The binder covers a largely helical surface of its target, the DNA primase/polymerase bifunctional N-terminal domain-containing protein from Streptomyces. Leucine, isoleucine, phenylalanine and threonine side chains form a mostly nonpolar patch there, bordered by arginines and a glutamate. All structures here are models, and every gain, loss or tie is a computed estimate, not a measurement.

The target sequence is: MRHPIPWPAAGPAALACGNTFDAVRVAEHHARAAISRLEAFGLGRRVGAVLAHHDQVYFFVPPARDDAEPWPDLVRYCGAGSFVTVPPRHHTHRGPGGLRWLKVPVLSDEPCLSEPLILRTTLEVLRTHLHPRDEPSTPHVKGSPSPGPRGRSTPDGAMRLTPLVDT

The starting design, a 63-residue minibinder, is: SPPRPILRKFIYRLRKAKSPKERTRVLADMLLYILLEIVDAEDEEEYRMFRRLYNRVKRKLRQ

Structure prediction before any mutation:
């Protein structure tokens, strides 16, 4: 039986898409916003392996998930014919080109794949209706008087997962 | 039987929304909650019900 994705043991390897997985590639800031949103709604446990490389992030999904519904245009879908360079499973510190796991693949159960529906929906929502706050090019504009310094917020966005509602 | 209480809260927020931006935010939050129900669905009937709701809310969000 063919089974898990053959994660390399010793050094980076190129893995072919199209058989046991495909990949959804987005720019890192979109991926971080998506993960943060999914975690806020209790969906983070359904996100599988997440890889960073060259300021892009790859989510691993089951193969052939680009056929029925389109992905938003901020996604580069990597299917049959594509390859993804991955490091060994434990490599979470930055390697060449920034290569590293943001979420390490686990070998139990499902082959560490994300549910395509949750990824597609979250990325569509971020692009279309919640406007990622993408005014990034202005850290050099210190003059902007942000009246609330952010002494109270953590910058990494891993914030509060407070989708919870108490009924 | 009545819908889940959290869905009623989303419907109430949606009826009280006074601007397109507020409405869009409520619909987006609702859609993510519906995703949670879809991935946690225990049987086919529940899955199909939430998938239909997902499609309705997503269509409104495109407007």
């Amino acid at each position: 039986m063919r089974h898990p994705i053959p994660w390399p043991a010793a050094g980076p390897a190129a893995l072919a898409c199209g058989n046991t997985f495909d990949a959804v590639r987005v720019a890192e800031h979109h991926a971080r916003a998506a993960i943060s949103r999914l975690e806020a709604f209790g969906l983070g446990r359904r996100v599988g392996a997440v890889l960073a490389h060259h300021d892009q992030v790859y989510f691993f999904v089951p193969p052939a998930r680009d056929d029925a519904e389109p992905w938003p245009d901020l996604v580069r879908y990597c299917g049959a014919g594509s390859f993804v360079t991955v490091p060994p499973r434990h490599h979470t510190h930055r390697g060449p080109g920034g290569l590293r796991w943001l979420k390490v693949p686990v070998l139990s159960d499902e082959p560490c794949l994300s549910e395509p529906l949750i990824l597609r929906t979250t990325l569509e929502v971020l692009r279309t209706h919640l406007h990622p706050r993408d005014e990034p090019s202005t850290p050099h504009v210190k003059g902007s008087p942000s009246p609330g310094p952010r002494g109270r917020s953590t910058p990494d966005g891993a914030m509060r997962l407070t989708p919870l509602v108490d009924t | 039987s009545p819908p889940r209480p959290i869905l009623r809260k989303f419907i109430y927020r949606l009826r009280k929304a006074k601007s397109p931006k507020e409405r869009t935010r409520v619909l987006a939050d609702m859609l993510l909650y519906i995703l949670l129900e879809i991935v946690d669905a225990e049987d086919e009937e529940e899955y199909r019900m939430f998938r239909r709701l997902y499609n309705r809310v997503k269509r409104k969000l495109r407007q």

The binder's second helix lays L31, L32, L35, L36 and I38 across a patch that includes target F41, L43, L117, I118 and T121, while binder D29 and D40 pair with the arginines. Its third helix adds R51, Y54 and K58 along the target helix running from L117 to E124.

The first mutant is D29E, in the second helix, where the binder's aspartate forms a salt bridge with target R37 and rests against F41. Compared with the starting design, it is predicted to be far worse. The glutamate finds no stable partner, the binder shifts, and its D40 loses the bridge to target R45. The charge is the same, so the extra methylene probably spoils the fit. D29 stays.

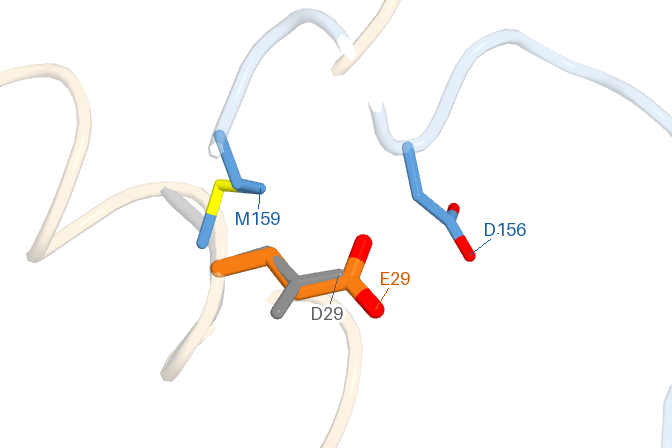
D29E near target D156 and M159, with the old binder laid onto the new pose, the old side chain gray, the new one orange and target residues blue. Each close-up shows one of several predicted models, with close polar atoms joined by dashes; the text goes by what most predictions agree on, which may be fewer bonds.

K58N changes a third-helix lysine that pairs with target E124. This form of the binder is predicted to grip less tightly. Asparagine, shorter and neutral, only grazes E124, which plausibly explains the loss. As the pose moves, binder V39 gains target I118 and binder R62 gains target P70, but binder D29 and L32 both lose target R37. The lysine is kept.

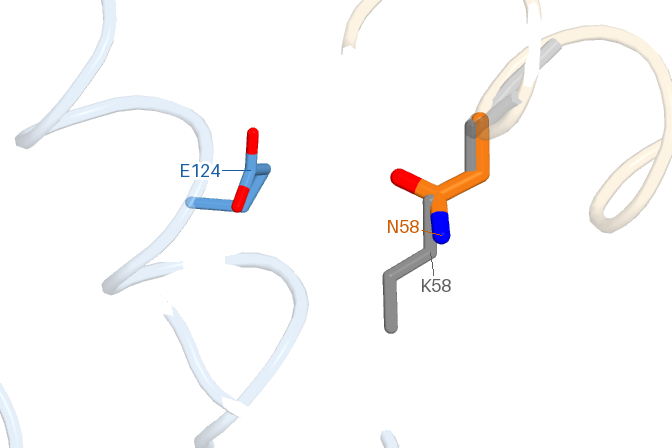
K58N and target E124, with the old binder laid onto the new pose.

P5R replaces a first-helix proline that has no lasting contact with the target. The modelled binding is tighter, and this mutant becomes the best design so far. The pose shifts, but the arginine has no lasting contact either, so the contacts do not explain the gain.

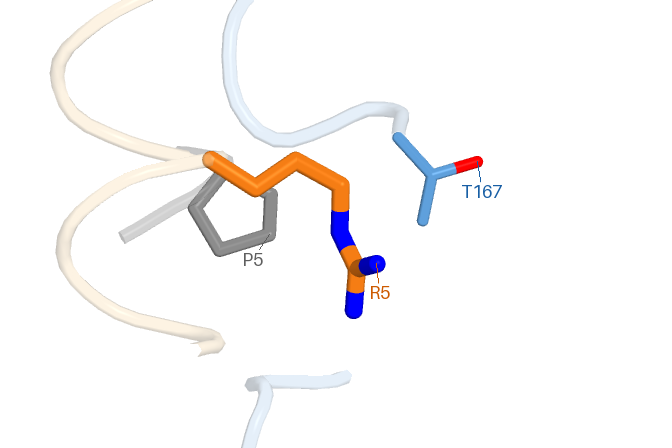
P5R near target T167, with the old binder laid onto the new pose.

E42I alters the loop after the binder's second helix, where the glutamate has no regular target partner. Carrying it, the binder is severely impaired in predicted binding, and the swap is dropped. The mutant cannot be placed on the target with confidence. Trading a charge for a branched, oily side chain may disturb the loop, though there are no contacts to confirm this.

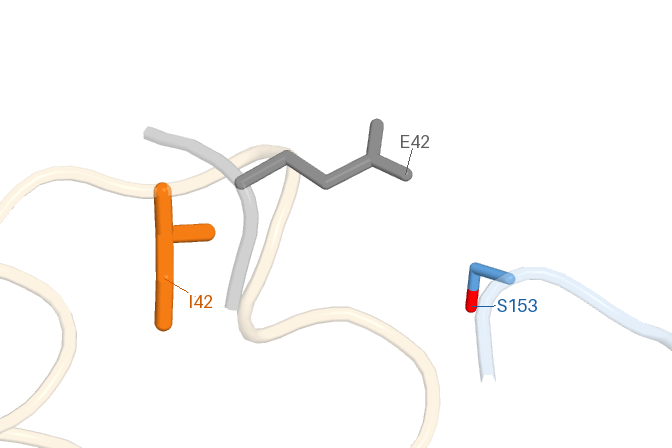
E42I near target S153, with the mutant laid onto the earlier design's pose.

F10P falls in the first helix, at a phenylalanine with no consistent target contact in this design. Its computed affinity is lower than that of the best design so far. The proline also makes no consistent contact, and the binder adopts a different pose. Proline lacks the backbone NH that a helix needs, so it may distort the binder. F10 remains.

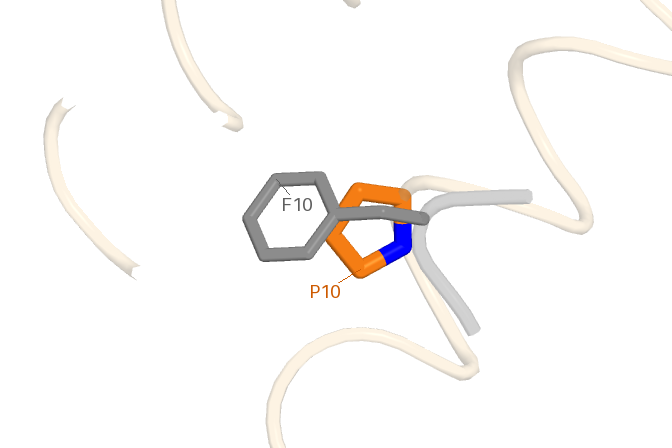
F10P, with the old binder laid onto the new pose and no target residue near enough to draw.

L32M changes a second-helix leucine that lies against target R37 and F41. The prediction comes out better, and M32 joins R5 in the best design so far. Methionine keeps those partners and also reaches target L38 and T122, suggesting that a longer, flexible chain fills this hollow more fully. In the adjusted pose, binder T24 meets target H129, and binder A28 gives up target V125 while gaining a backbone hydrogen bond to R37. Binder R25 also comes close to the like charge of target R37.

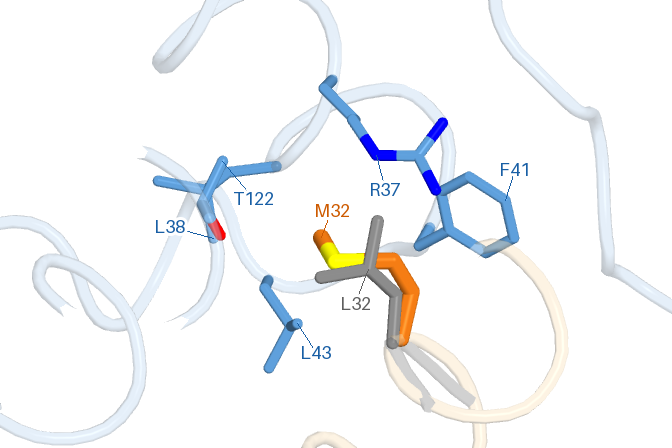
L32M among target R37, L38, F41, L43 and T122, with the old binder laid onto the new pose.

R25S replaces that second-helix arginine, which leans on target L130 as well as sitting near R37. The mutant is expected to hold the target about as tightly and is not adopted. The pose shifts, and serine makes no persistent contact. Relief from repulsion may offset the lost packing, or neither may matter much.

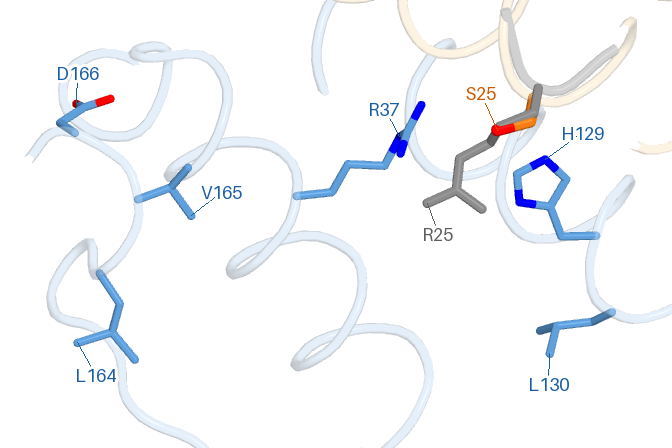
R25S with target R37, H129, L130, L164, V165 and D166.

V39A trims a valine near the end of the second helix that touches target R46 and hydrogen-bonds to it through the backbone. Predicted binding is on par with the best design so far, which keeps V39. Alanine preserves both interactions, so the larger side chain seems dispensable. Elsewhere, binder A28 trades target L130 for V125, binder T24 leaves target H129, and binder R25 moves away from target R37.

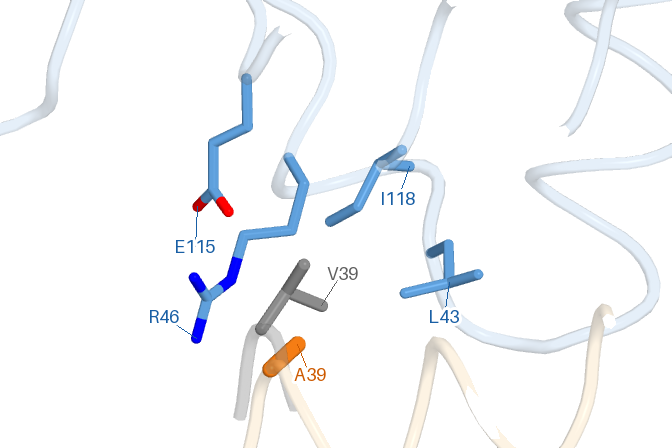
V39A with target L43, R46, E115 and I118.

F10Y adds a hydroxyl to the first-helix phenylalanine, which in the current design rests on target L161. With this swap the binder is impaired in modelled binding, so F10 stays. Tyrosine holds no steady contact, and the pose is different. Proline was also unfavorable here before the L161 contact appeared, so phenylalanine may matter chiefly to the binder's own packing.

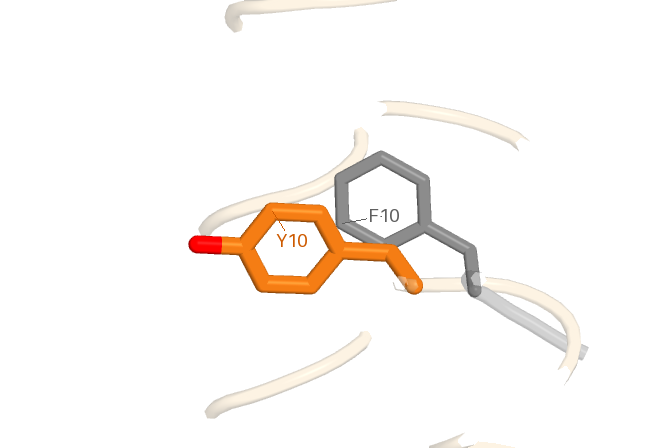
F10Y, with the old binder laid onto the new pose and no target residue within drawing range.

D40T replaces the aspartate at the end of the second helix, which forms salt bridges with target R45 and R46. Predicted affinity falls, and the swap is set aside. Threonine merely brushes R46, and the missing negative charge is the likely cause. The shifted binder pairs its K58 with target E69 and its A28 with target V125, but its T24 and L61 both leave target H129.

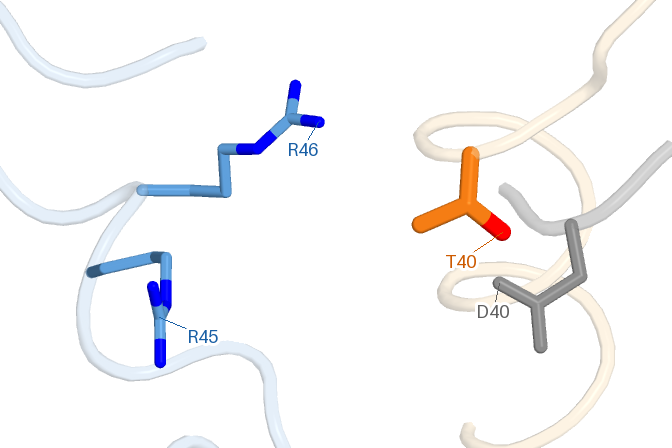
D40T with target R45 and R46.

R25K returns to the binder arginine beside target R37 and L130, this time keeping the charge. The computed result is equivalent to the best design so far, and R25 is retained. Lysine only skims target S144, and binder A28 slips off target L130. Since serine and lysine both tie with arginine, neither charge nor length appears decisive here.

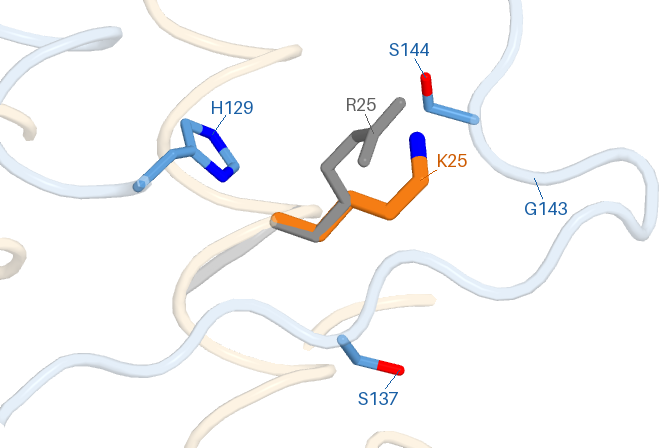
R25K with target H129, S137, G143 and S144, the old binder laid onto the new pose.

R13Q neutralizes a first-helix arginine that has no stable target partner. This form is predicted to grip about as tightly and is not carried forward. Glutamine makes glancing contact with target T167, and binder R25 drifts from target R37. The position probably lies too far out to contribute much.

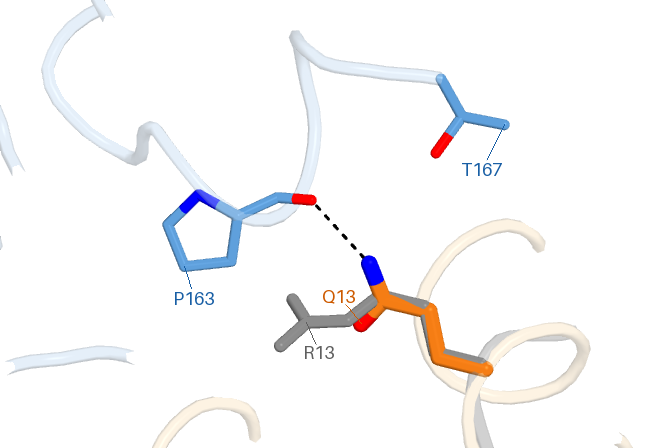
R13Q near target P163 and T167, with the old binder laid onto the new pose.

K16N, further along the same helix, replaces a lysine that also lacks a regular contact. Binding is expected to match the best design so far, which stands. The pose moves somewhat and asparagine finds no partner, as would fit a position outside the interface.

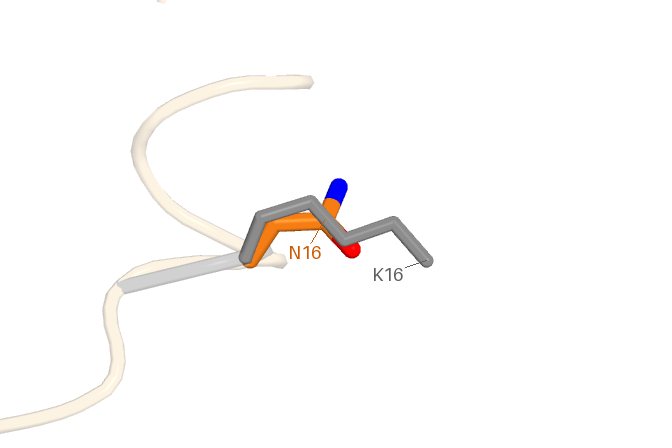
K16N, with the old binder laid onto the new pose and no target residue close enough to show.

L36M changes a second-helix leucine that sits against target L43. Carrying it, the binder is greatly weakened in the prediction, so L36 is kept. Methionine hardly reaches target F41 and L43. Binder T24 loses target H129, and binder A28 loses target R37 and L130; new contacts of A28 with target V125 and of binder R62 with target E124 do not compensate. The swap that helped at position 32 fails here, perhaps because this spot needs leucine's compact, branched shape.

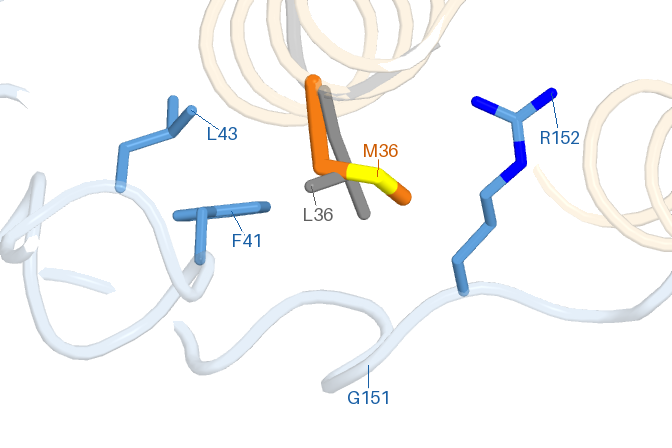
L36M with target F41, L43, G151 and R152, the old binder laid onto the new pose.

D29E is now tried in the design carrying R5 and M32, where the aspartate still pairs with target R37 and touches F41. Its computed affinity is far lower, and it is discarded. The binder takes a different pose, with the glutamate against target V141. The same result in both backgrounds supports the idea that side-chain length matters as well as charge.

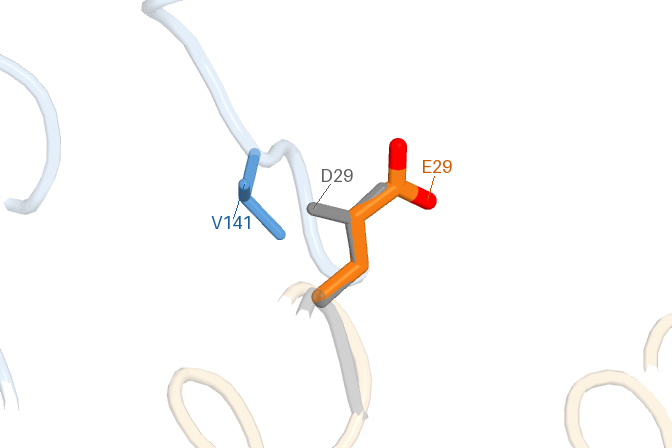
D29E and target V141, with the old binder laid onto the new pose.

E22K reverses a charge near the start of the second helix, where the glutamate has no sustained target contact. It is predicted to be far worse than the best design so far and is dropped. The pose is different and the lysine has no partner, so the contacts offer no explanation. More positive charge on an already basic binder may suit this arginine-rich surface poorly, although P5R shows that the effect would have to depend on position.

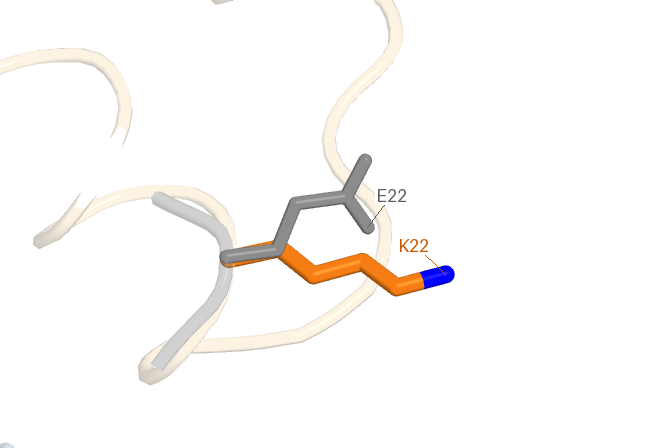
E22K, with the old binder laid onto the new pose and no target residue near enough to appear.

K21Q replaces the neighboring binder lysine, which forms a salt bridge with D134 in a target loop. The modelled grip is about as tight, and K21 stays. Glutamine loses the bridge as the pose shifts, suggesting that this peripheral ion pair adds little.

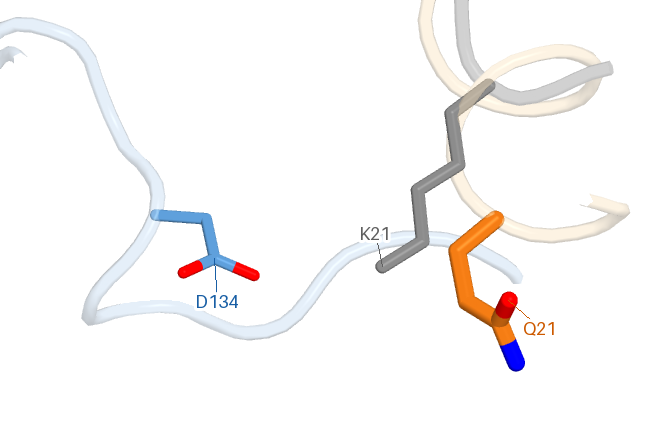
K21Q and target D134.

L35W enlarges a second-helix leucine that nestles among target L43, L117, I118 and T121. Predicted binding is much looser than for the best design so far, and the swap is not kept. No reliable pose emerges. The bulky indole probably cannot fit the space that leucine fills.

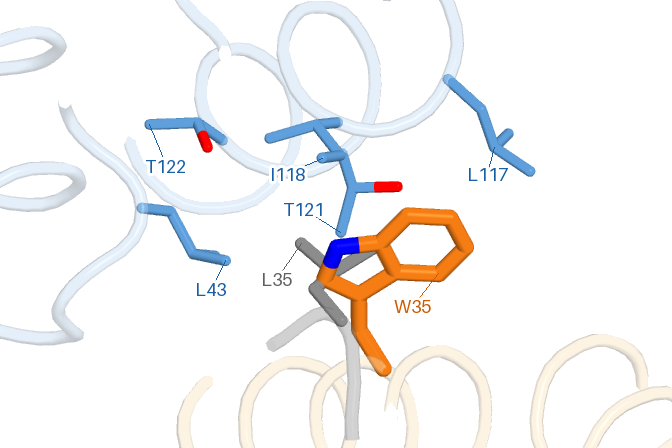
L35W with target L43, L117, I118, T121 and T122.

The best design overall carries P5R and L32M. It is predicted to bind far better than the starting design, and its modelled interface is confident.

Its sequence is: SPPRRILRKFIYRLRKAKSPKERTRVLADMLMYILLEIVDAEDEEEYRMFRRLYNRVKRKLRQ

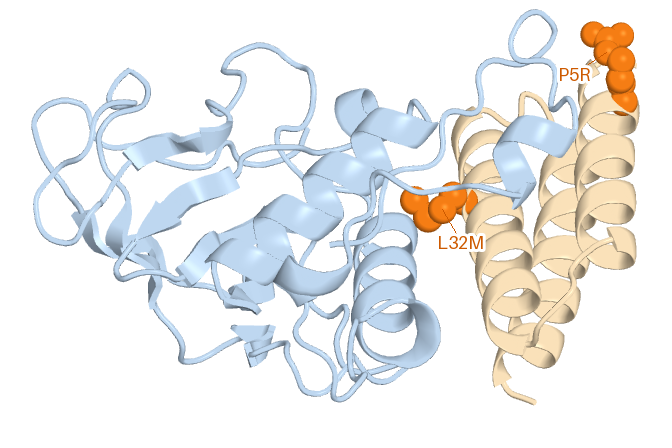
The whole final complex, with the target pale blue, the binder pale orange and the side chains that differ from the start as orange spheres.

The predictions favor a helix with closely fitted nonpolar side chains: methionine at binder position 32, reaching target L38 and T122, and leucines at 35 and 36 against target L43 and its neighbors. Binder L31, I38, R51 and Y54 cover target L117 and T121 but remain untested. Around this core, the predictions favor aspartate at 29 for target R37, aspartate at 40 for target R45 and R46, and lysine at 58 for target E124. Binder positions 13, 16, 21, 25 and 39 tolerate the swaps tried.

The models argue against tryptophan at binder position 35, methionine at 36, glutamate at 29, and short neutral replacements at 40 and 58. They also favor arginine over proline at 5 and keeping binder F10, E22 and E42, so a residue with little or no target contact should not be assumed free to change.